# Side-chain swaps in a minibinder against a Eubacteriales phage protein

The target is a phage protein from Eubacteriales, or possibly one domain of it. Its binding site spans several β-strands, with neighboring loops and a helix.

Target sequence: MIKKYAVSIDENYDSDSTAWFNTYEEAEAFAVLEAEKAKATVFIAEFIDGCKNNNYEDDEIEWKGYGYDTNGKLKELKNYICLVSNTRTRETYYSECVYSSVEELKAYYNDPEILPNLKLLRAWEANEVEL

Starting 92-residue minibinder: MILSGRLRIRRDGDNWLLRIRAGGETVLVVLYRDDDGRPRIDASLADQSDDDPTALASTGRRADPDDPRSARRAFFRVLPHLLRHRRFRLRR

Modelled complex:
């Protein structure tokens, strides 16, 4: 395992823009620069045990995620329970989303190129409680 | 602040499956070739429709499903979004 950290540079997922790093510190330095350029929170994904045994056809991987804001600070990621309407099918349902703010959540749902048929009706910030 | 979980990538015939376990639900993502031979990545839960936000991952056009390393790279390109925007139906 040589690379453990991925930073996505392009939120439209059509680009070959995911950058890979061997340390959290390198990924963080890169993410801070990209968050400033993009004026948006950048997500770092840590992957654990990926490719250790070169078994690409059946691999189990643990992951952790971190958010960085436009000021280069580690951002508290928040869970949102979202009530969503699909305007094409007329279905209404709940989903769970993770964003650093309600502004980012709304920006995601308001992009018609990403979500042409979904409308965010309501959202609640949710905290997992210990059972 | 910290999200975490487990995922599995495995070959299934001519296709590749990415299974993401998040909370009590599983997101299944498939890398396959469409009827025109073009590679595609689609996210699917049971009874999910084309309008699922994870359908954004369906644009796996730079992938080569016949090359395991390329298939793996294609999944990793979309994973940050999928891990951040995990979709669940909380109602059946």
């Amino acid at each position: 395992m040589i690379k453990k950290y991925a930073v996505s540079i392009d939120e439209n997922y059509d680009s070959d823009s995911t950058a890979w790093f061997n340390t959290y510190e390198e990924a963080e330095a890169f993410a801070v620069l990209e968050a400033e350029k993009a004026k948006a929170t950048v997500f770092i994904a840590e992957f654990i045990d990926g490719c250790k045994n070169n078994n690409y056809e059946d691999d189990e991987i643990e992951w952790k995620g971190y958010g960085y804001d436009t000021n280069g600070k580690l951002k508290e990621l928040k869970n949102y329970i979202c009530l969503v309407s699909n305007t094409r099918t007329r279905e209404t349902y709940y989903s769970e989303c993770v964003y650093s703010s309600v502004e980012e959540l709304k920006a995601y749902y308001n992009d018609p190129e990403i979500l042409p048929n979904l409308k965010l009706l309501r959202a609640w910030e949710a905290n997992e409680v210990e059972l | 602040m910290i999200l975490s979980g487990r995922l599995r990538i495995r070959r299934d015939g001519d296709n590749w499956l990415l299974r993401i376990r998040a909370g009590g639900e599983t997101v299944l993502v498939v890398l396959y070739r469409d009827d025109d031979g073009r590679p595609r990545i689609d996210a699917s839960l049971a009874d999910q429709s084309d309008d699922d936000p994870t359908a954004l991952a369906s644009t796996g056009r730079r992938a080569d499903p016949d090359d395991p390393r390329s298939a793996r790279r294609a999944f990793f390109r979309v994973l940050p979004h999928l891990l951040r925007h995990r979709r669940f139906r909380l109602r059946r």

Initially, the binder's first strand pairs with the target backbone from E57 to G65, and two binder helices add side-chain contacts. All structures and binding outcomes here come from computation, and none is measured. Each mutant is compared with the parent sequence, the best design at that point. Swaps always refer to binder residues.

## 1. R10->K + L79->H

Of the parent sequence and the R10->K + L79->H mutant, the better predicted binder is the parent, by far. Binder R10, on the first strand, rests against target D58, and L79, on the second helix, against target F47. The mutant cannot be placed reliably. Polar histidine may suit that greasy contact poorly, but neither swap is tested alone.

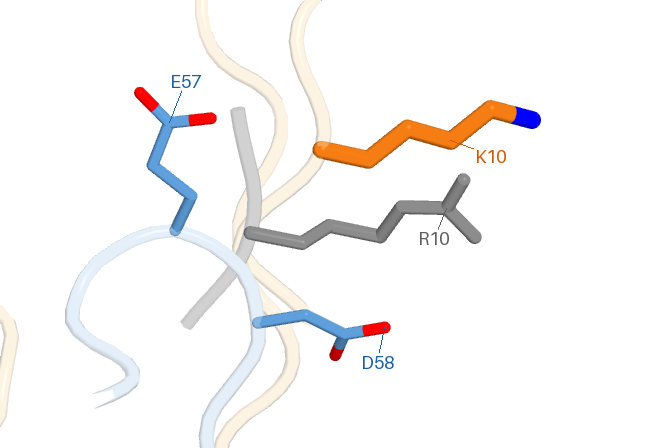
R10->K near target E57 and D58, with the old side chain gray, the new one orange and target residues blue. These views use one predicted model apiece and draw its polar contacts as dashes; the text goes by what most predictions agree on, which may be fewer bonds.

## 2. P80->A

With P80->A, the binder is expected to bind less tightly. P80, in the second helix, touches target S8 and F43, and the mutant has no clear binding mode. Proline's ring may provide packing or a helix shape that this parent depends on.

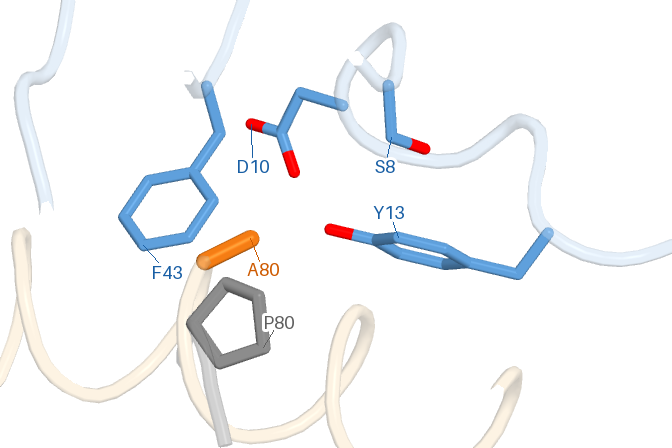
P80->A with target S8, D10, Y13 and F43.

## 3. P80->Y

For P80->Y, predicted affinity for the target worsens sharply. No dependable complex emerges to show what replaces proline's contacts with target S8 and F43. Tyrosine fares worse than alanine, suggesting little room for a bulky ring.

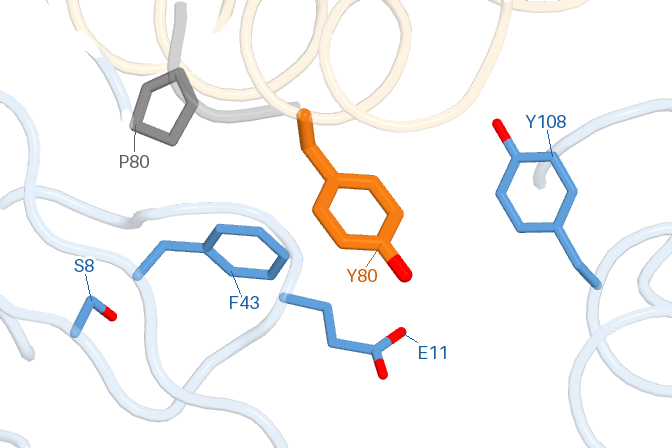
P80->Y with target S8, E11, F43 and Y108.

## 4. R84->Q

With R84->Q installed, the design is predicted to be an inferior binder. R84, in the second helix, lies against target F43 and hydrogen-bonds to the backbone of target T41 and V98. The mutant's placement is uncertain, but shorter, neutral glutamine plausibly lacks the reach to bridge these residues.

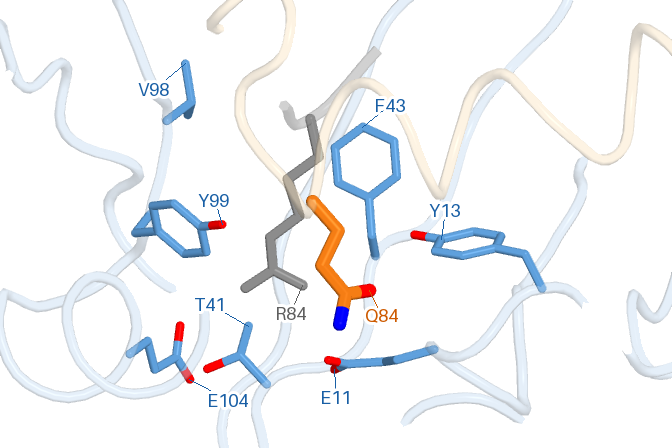
R84->Q with target residues including T41, F43, V98 and E104.

## 5. L79->A

According to the structural model, L79->A increases binding to the target. Leucine's contact with target F47 disappears, and alanine finds no lasting partner. The binder shifts, gaining a salt bridge from its D42 to target R88 and packing its P68 and F76 against target Y56 and Y13, respectively. Some first-strand contacts are lost, including the salt bridge from R11 to target E57. Removing bulk may let the second helix settle more favorably. The swap is carried forward.

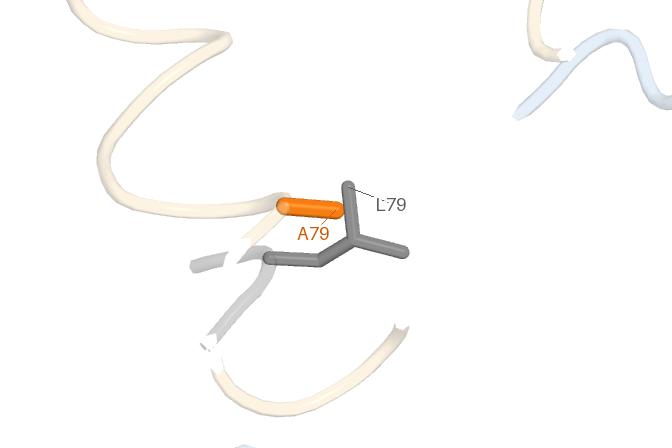
L79->A, with no target residue near enough to draw.

## 6. S4->A + D42->R + P80->A

Should S4->A + D42->R + P80->A be adopted, the target is expected to be held far more weakly. In the parent, binder S4 touches target K64, and P80 now meets target E11 and W63. The mutant lacks a credible docking. Reversing the charge of D42, on the fourth strand, could turn its salt bridge with target R88 into repulsion, although the swaps cannot be separated.

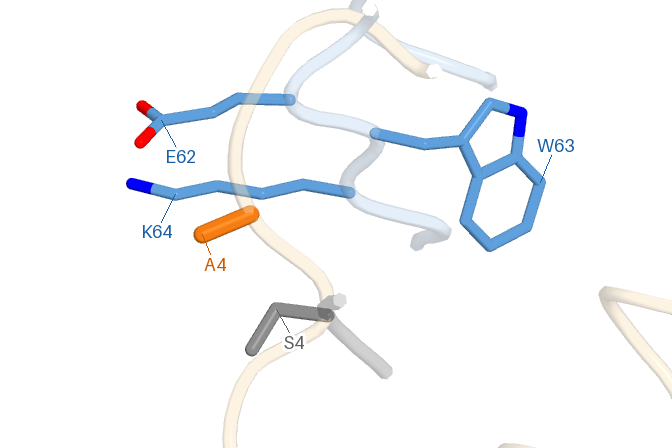
S4->A with target E62, W63 and K64.

## 7. D51->E

Between the parent sequence and the D51->E mutant, the prediction strongly favors the parent. D51, in the first helix, has no consistent target partner since the shift, and the mutant's position is unresolved. The contacts do not explain why a slightly longer acid costs so much.

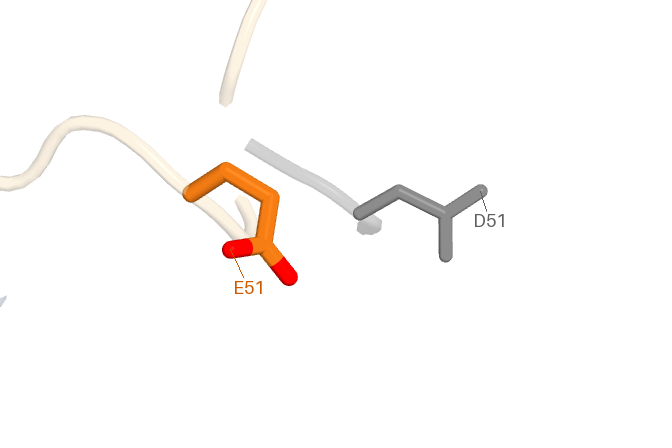
D51->E, with no target residue in drawing range.

## 8. G5->H + A57->I

With G5->H + A57->I, the binder is expected to bind much less tightly. Binder G5 pairs with the backbone of target W63, while A57, in the first helix, grazes target I114 and L115. No convincing complex results. Both swaps add bulk, and either could crowd the interface.

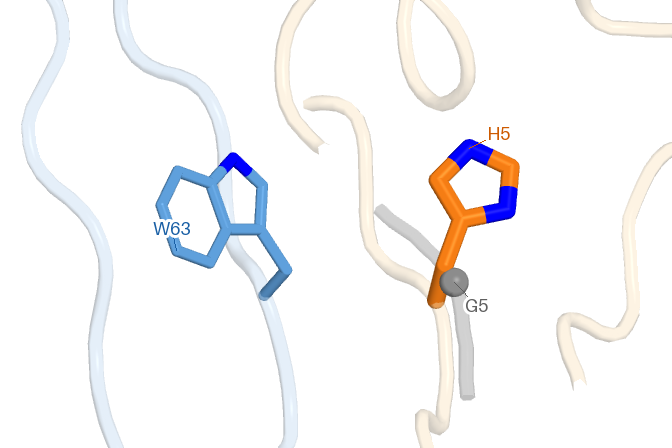
G5->H with target W63.

## 9. R11->N + G60->H + R87->Q

For R11->N + G60->H + R87->Q, computed affinity falls steeply. Binder strand residue R11 and loop residue R87 form backbone hydrogen bonds with target E57 and E96, respectively, while G60, in the first helix, has no regular partner. The mutant cannot be positioned with confidence. Since the new residues could form the same backbone bonds, the cause is unclear.

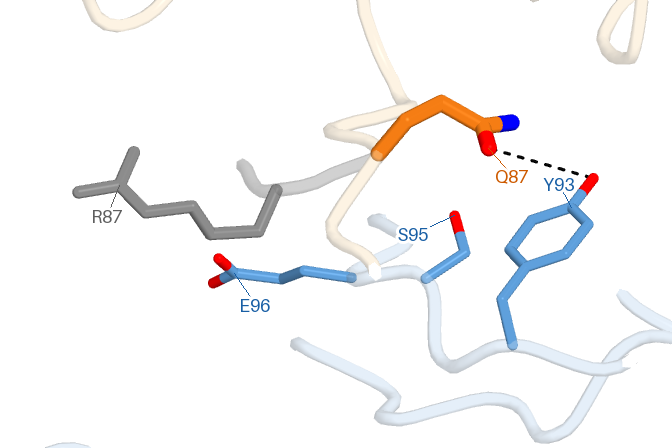
R87->Q with target Y93, S95 and E96.

## 10. A55->F

With A55->F installed, the design is modelled as a much poorer binder. A55, in the first helix, touches target R88 and hydrogen-bonds through its backbone to target N86, whereas F55 makes no sustained contact. Despite new packing elsewhere, the salt bridges from binder D42 to target R88 and from binder R84 to target E104 are lost. The ring apparently finds no pocket in this arrangement.

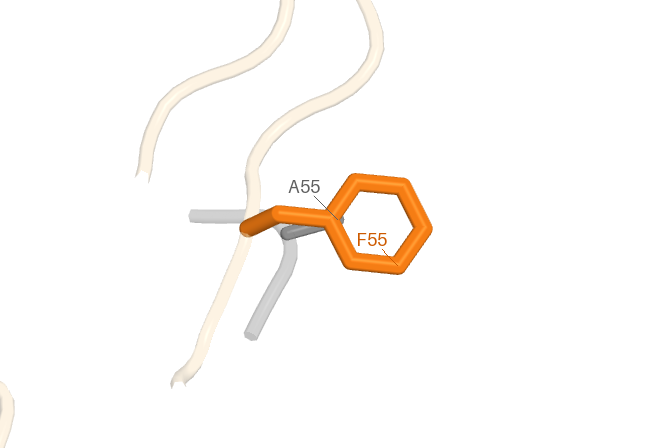
A55->F, with no target residue close enough to show.

## 11. A55->S + T59->V

According to the structural model, A55->S + T59->V greatly decreases binding. In the parent's first helix, A55 meets target N86 and R88, and T59 skims target P112, E113 and P116. The mutant has no well-defined placement. Serine favors helices less than alanine, and valine removes a hydroxyl, but neither effect is isolated.

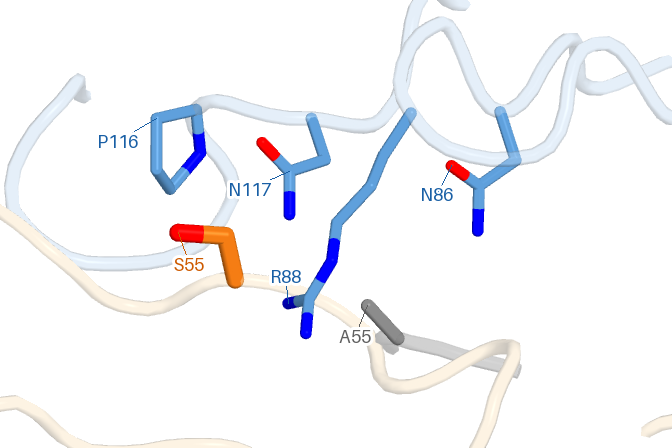
A55->S with target N86, R88, P116 and N117.

## 12. L3->I + R11->N + R86->T

Should L3->I + R11->N + R86->T be adopted, the predicted hold on the target is far weaker. Binder L3, R11 and loop residue R86 pair with the target backbone at G65, E57 and E96, respectively. The mutant docks differently, with I3 against target W20 and neither N11 nor T86 steadily engaged. Altering both ends of the first strand may undermine its pairing.

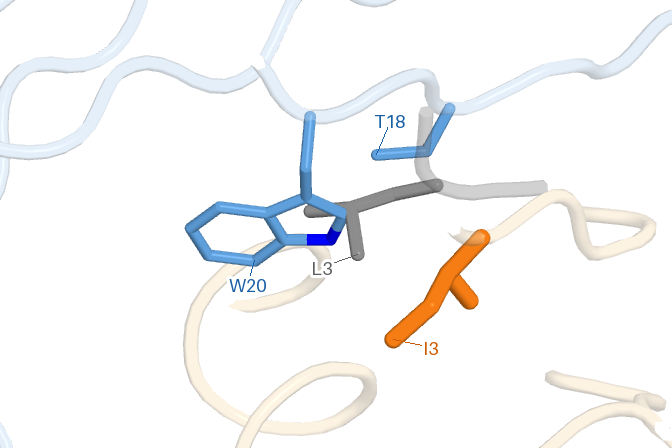
L3->I with target T18 and W20.

## 13. R8->E + R10->A + R69->A

Of the parent sequence and the R8->E + R10->A + R69->A mutant, the parent is predicted to bind far better. Binder R8 and second-helix R69 form salt bridges with target D58 and D16, respectively, and R10 brushes target E57 and D58. The mutant yields no trustworthy complex. Removing positive charges and adding a negative one probably suits this acidic surface poorly.

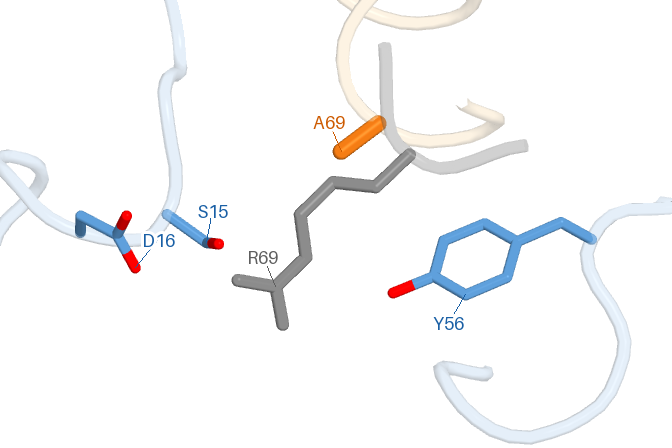
R69->A with target S15, D16 and Y56.

## 14. D51->E + P53->L + P80->A

With D51->E + P53->L + P80->A, the binder is expected to bind more tightly, and all three swaps are kept. The binder shifts, losing the salt bridge from its D42 to target R88. Where D51 lacks a partner, E51 hydrogen-bonds to target Y93, S95 and Y109, whose hydroxyls suit a carboxylate, and leans on target L118. Binder L53 loses proline's faint contact with target T89, and A80 remains against target W63.

D51->E and P80->A each lower predicted binding when tried alone, so context matters. Replacing the prolines may reshape both helices and bring E51 within reach.

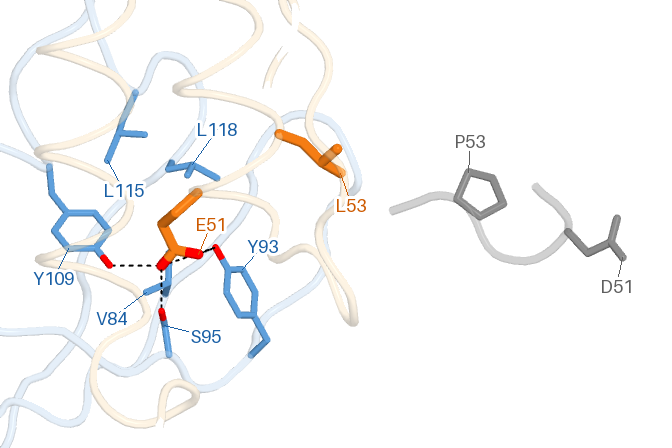
D51->E + P53->L with target V84, Y93, S95, Y109, L115 and L118.

## 15. G5->A + A55->F

For G5->A + A55->F, predicted affinity drops markedly. Binder A5 keeps the backbone bond to target W63, and F55 settles against target Y108 and I114, which A55 only grazes. Elsewhere, binder R84 gains a salt bridge to target E104, while binder W16 and R87 lose packing against target Y56 and V98. A methyl at position 5 may strain the strand pairing, though the local contacts show no defect.

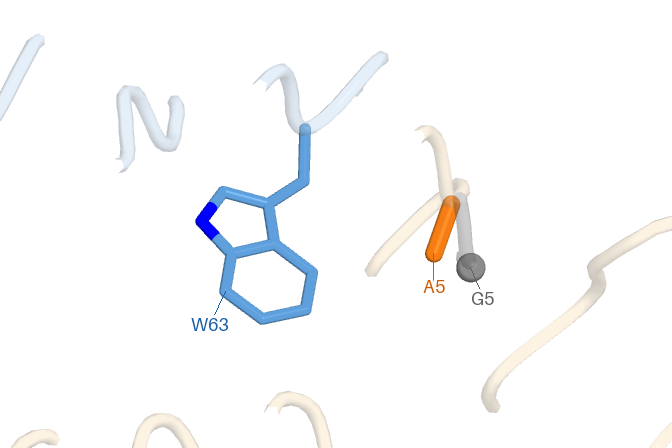
G5->A with target W63.

## 16. A43->S + A55->F

With A43->S + A55->F installed, the design is predicted to be a superior binder, and it becomes the parent sequence. Position 43, on the fourth strand, has no stable target contact before or after. F55 again turns a glancing contact into packing against target Y108 and I114, a hydrophobic patch suited to its ring. Binder M1 gains hydrogen bonds to target E76 and L77.

Mutant 15 shares this parent and F55, so the difference could reflect keeping G5, an indirect effect of S43, or both.

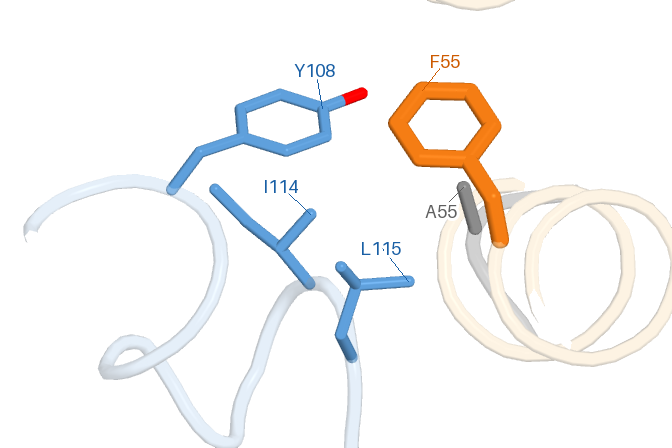
A55->F with target Y108, I114 and L115.

## 17. L83->V

According to the structural model, L83->V sharply decreases binding. Both side chains touch target W63 from the second helix. Binder R69 gains contact with target Y56, but binder R6 loses packing against target I48 and E62, and binder R19 its salt bridge with target E60. Shorter, β-branched valine may seat the helix differently and disturb the strands.

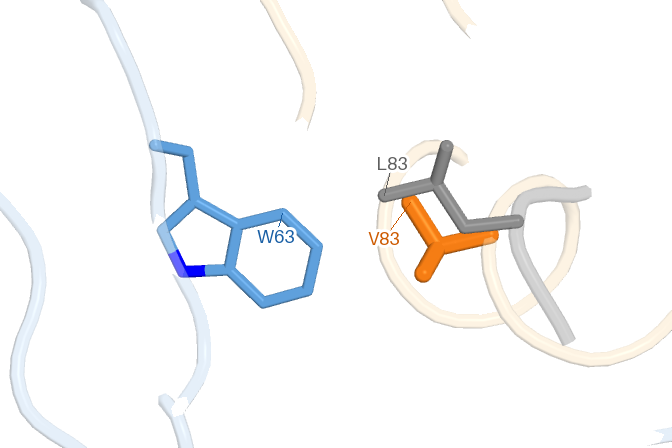
L83->V with target W63.

## The resulting design and what the target favors

The best design is mutant 16, carrying A43->S + D51->E + P53->L + A55->F + L79->A + P80->A. It is predicted to bind far better than the starting design, with a confidently modelled interface.

Final sequence: MILSGRLRIRRDGDNWLLRIRAGGETVLVVLYRDDDGRPRIDSSLADQSDEDLTFLASTGRRADPDDPRSARRAFFRVAAHLLRHRRFRLRR

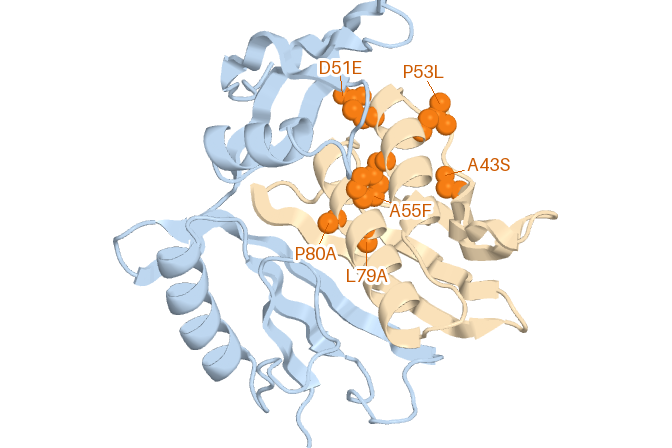
The final complex, with the target pale blue, the binder pale orange and side chains that differ from the start as orange spheres.

The predictions favor a binder strand paired along target E57 to G65, with glycine at position 5 and arginines at 6, 8, 11 and neighboring 19 facing the target's acids. In the second helix, they favor small side chains at 79 and 80, flanked by hydrophobic F76 and L83, around target W63. Long, basic R84 reaches target T41 and E104. In the first helix, they favor glutamate at 51 for target Y93, S95 and Y109, and an aromatic ring at 55 for target Y108 and I114.

The predictions disfavor tyrosine at binder position 80, valine at 83, glutamine at 84, and combinations that remove strand arginines or enlarge G5. E51, F55 and A80 appear in improved designs only alongside other swaps, so none should be expected to help alone.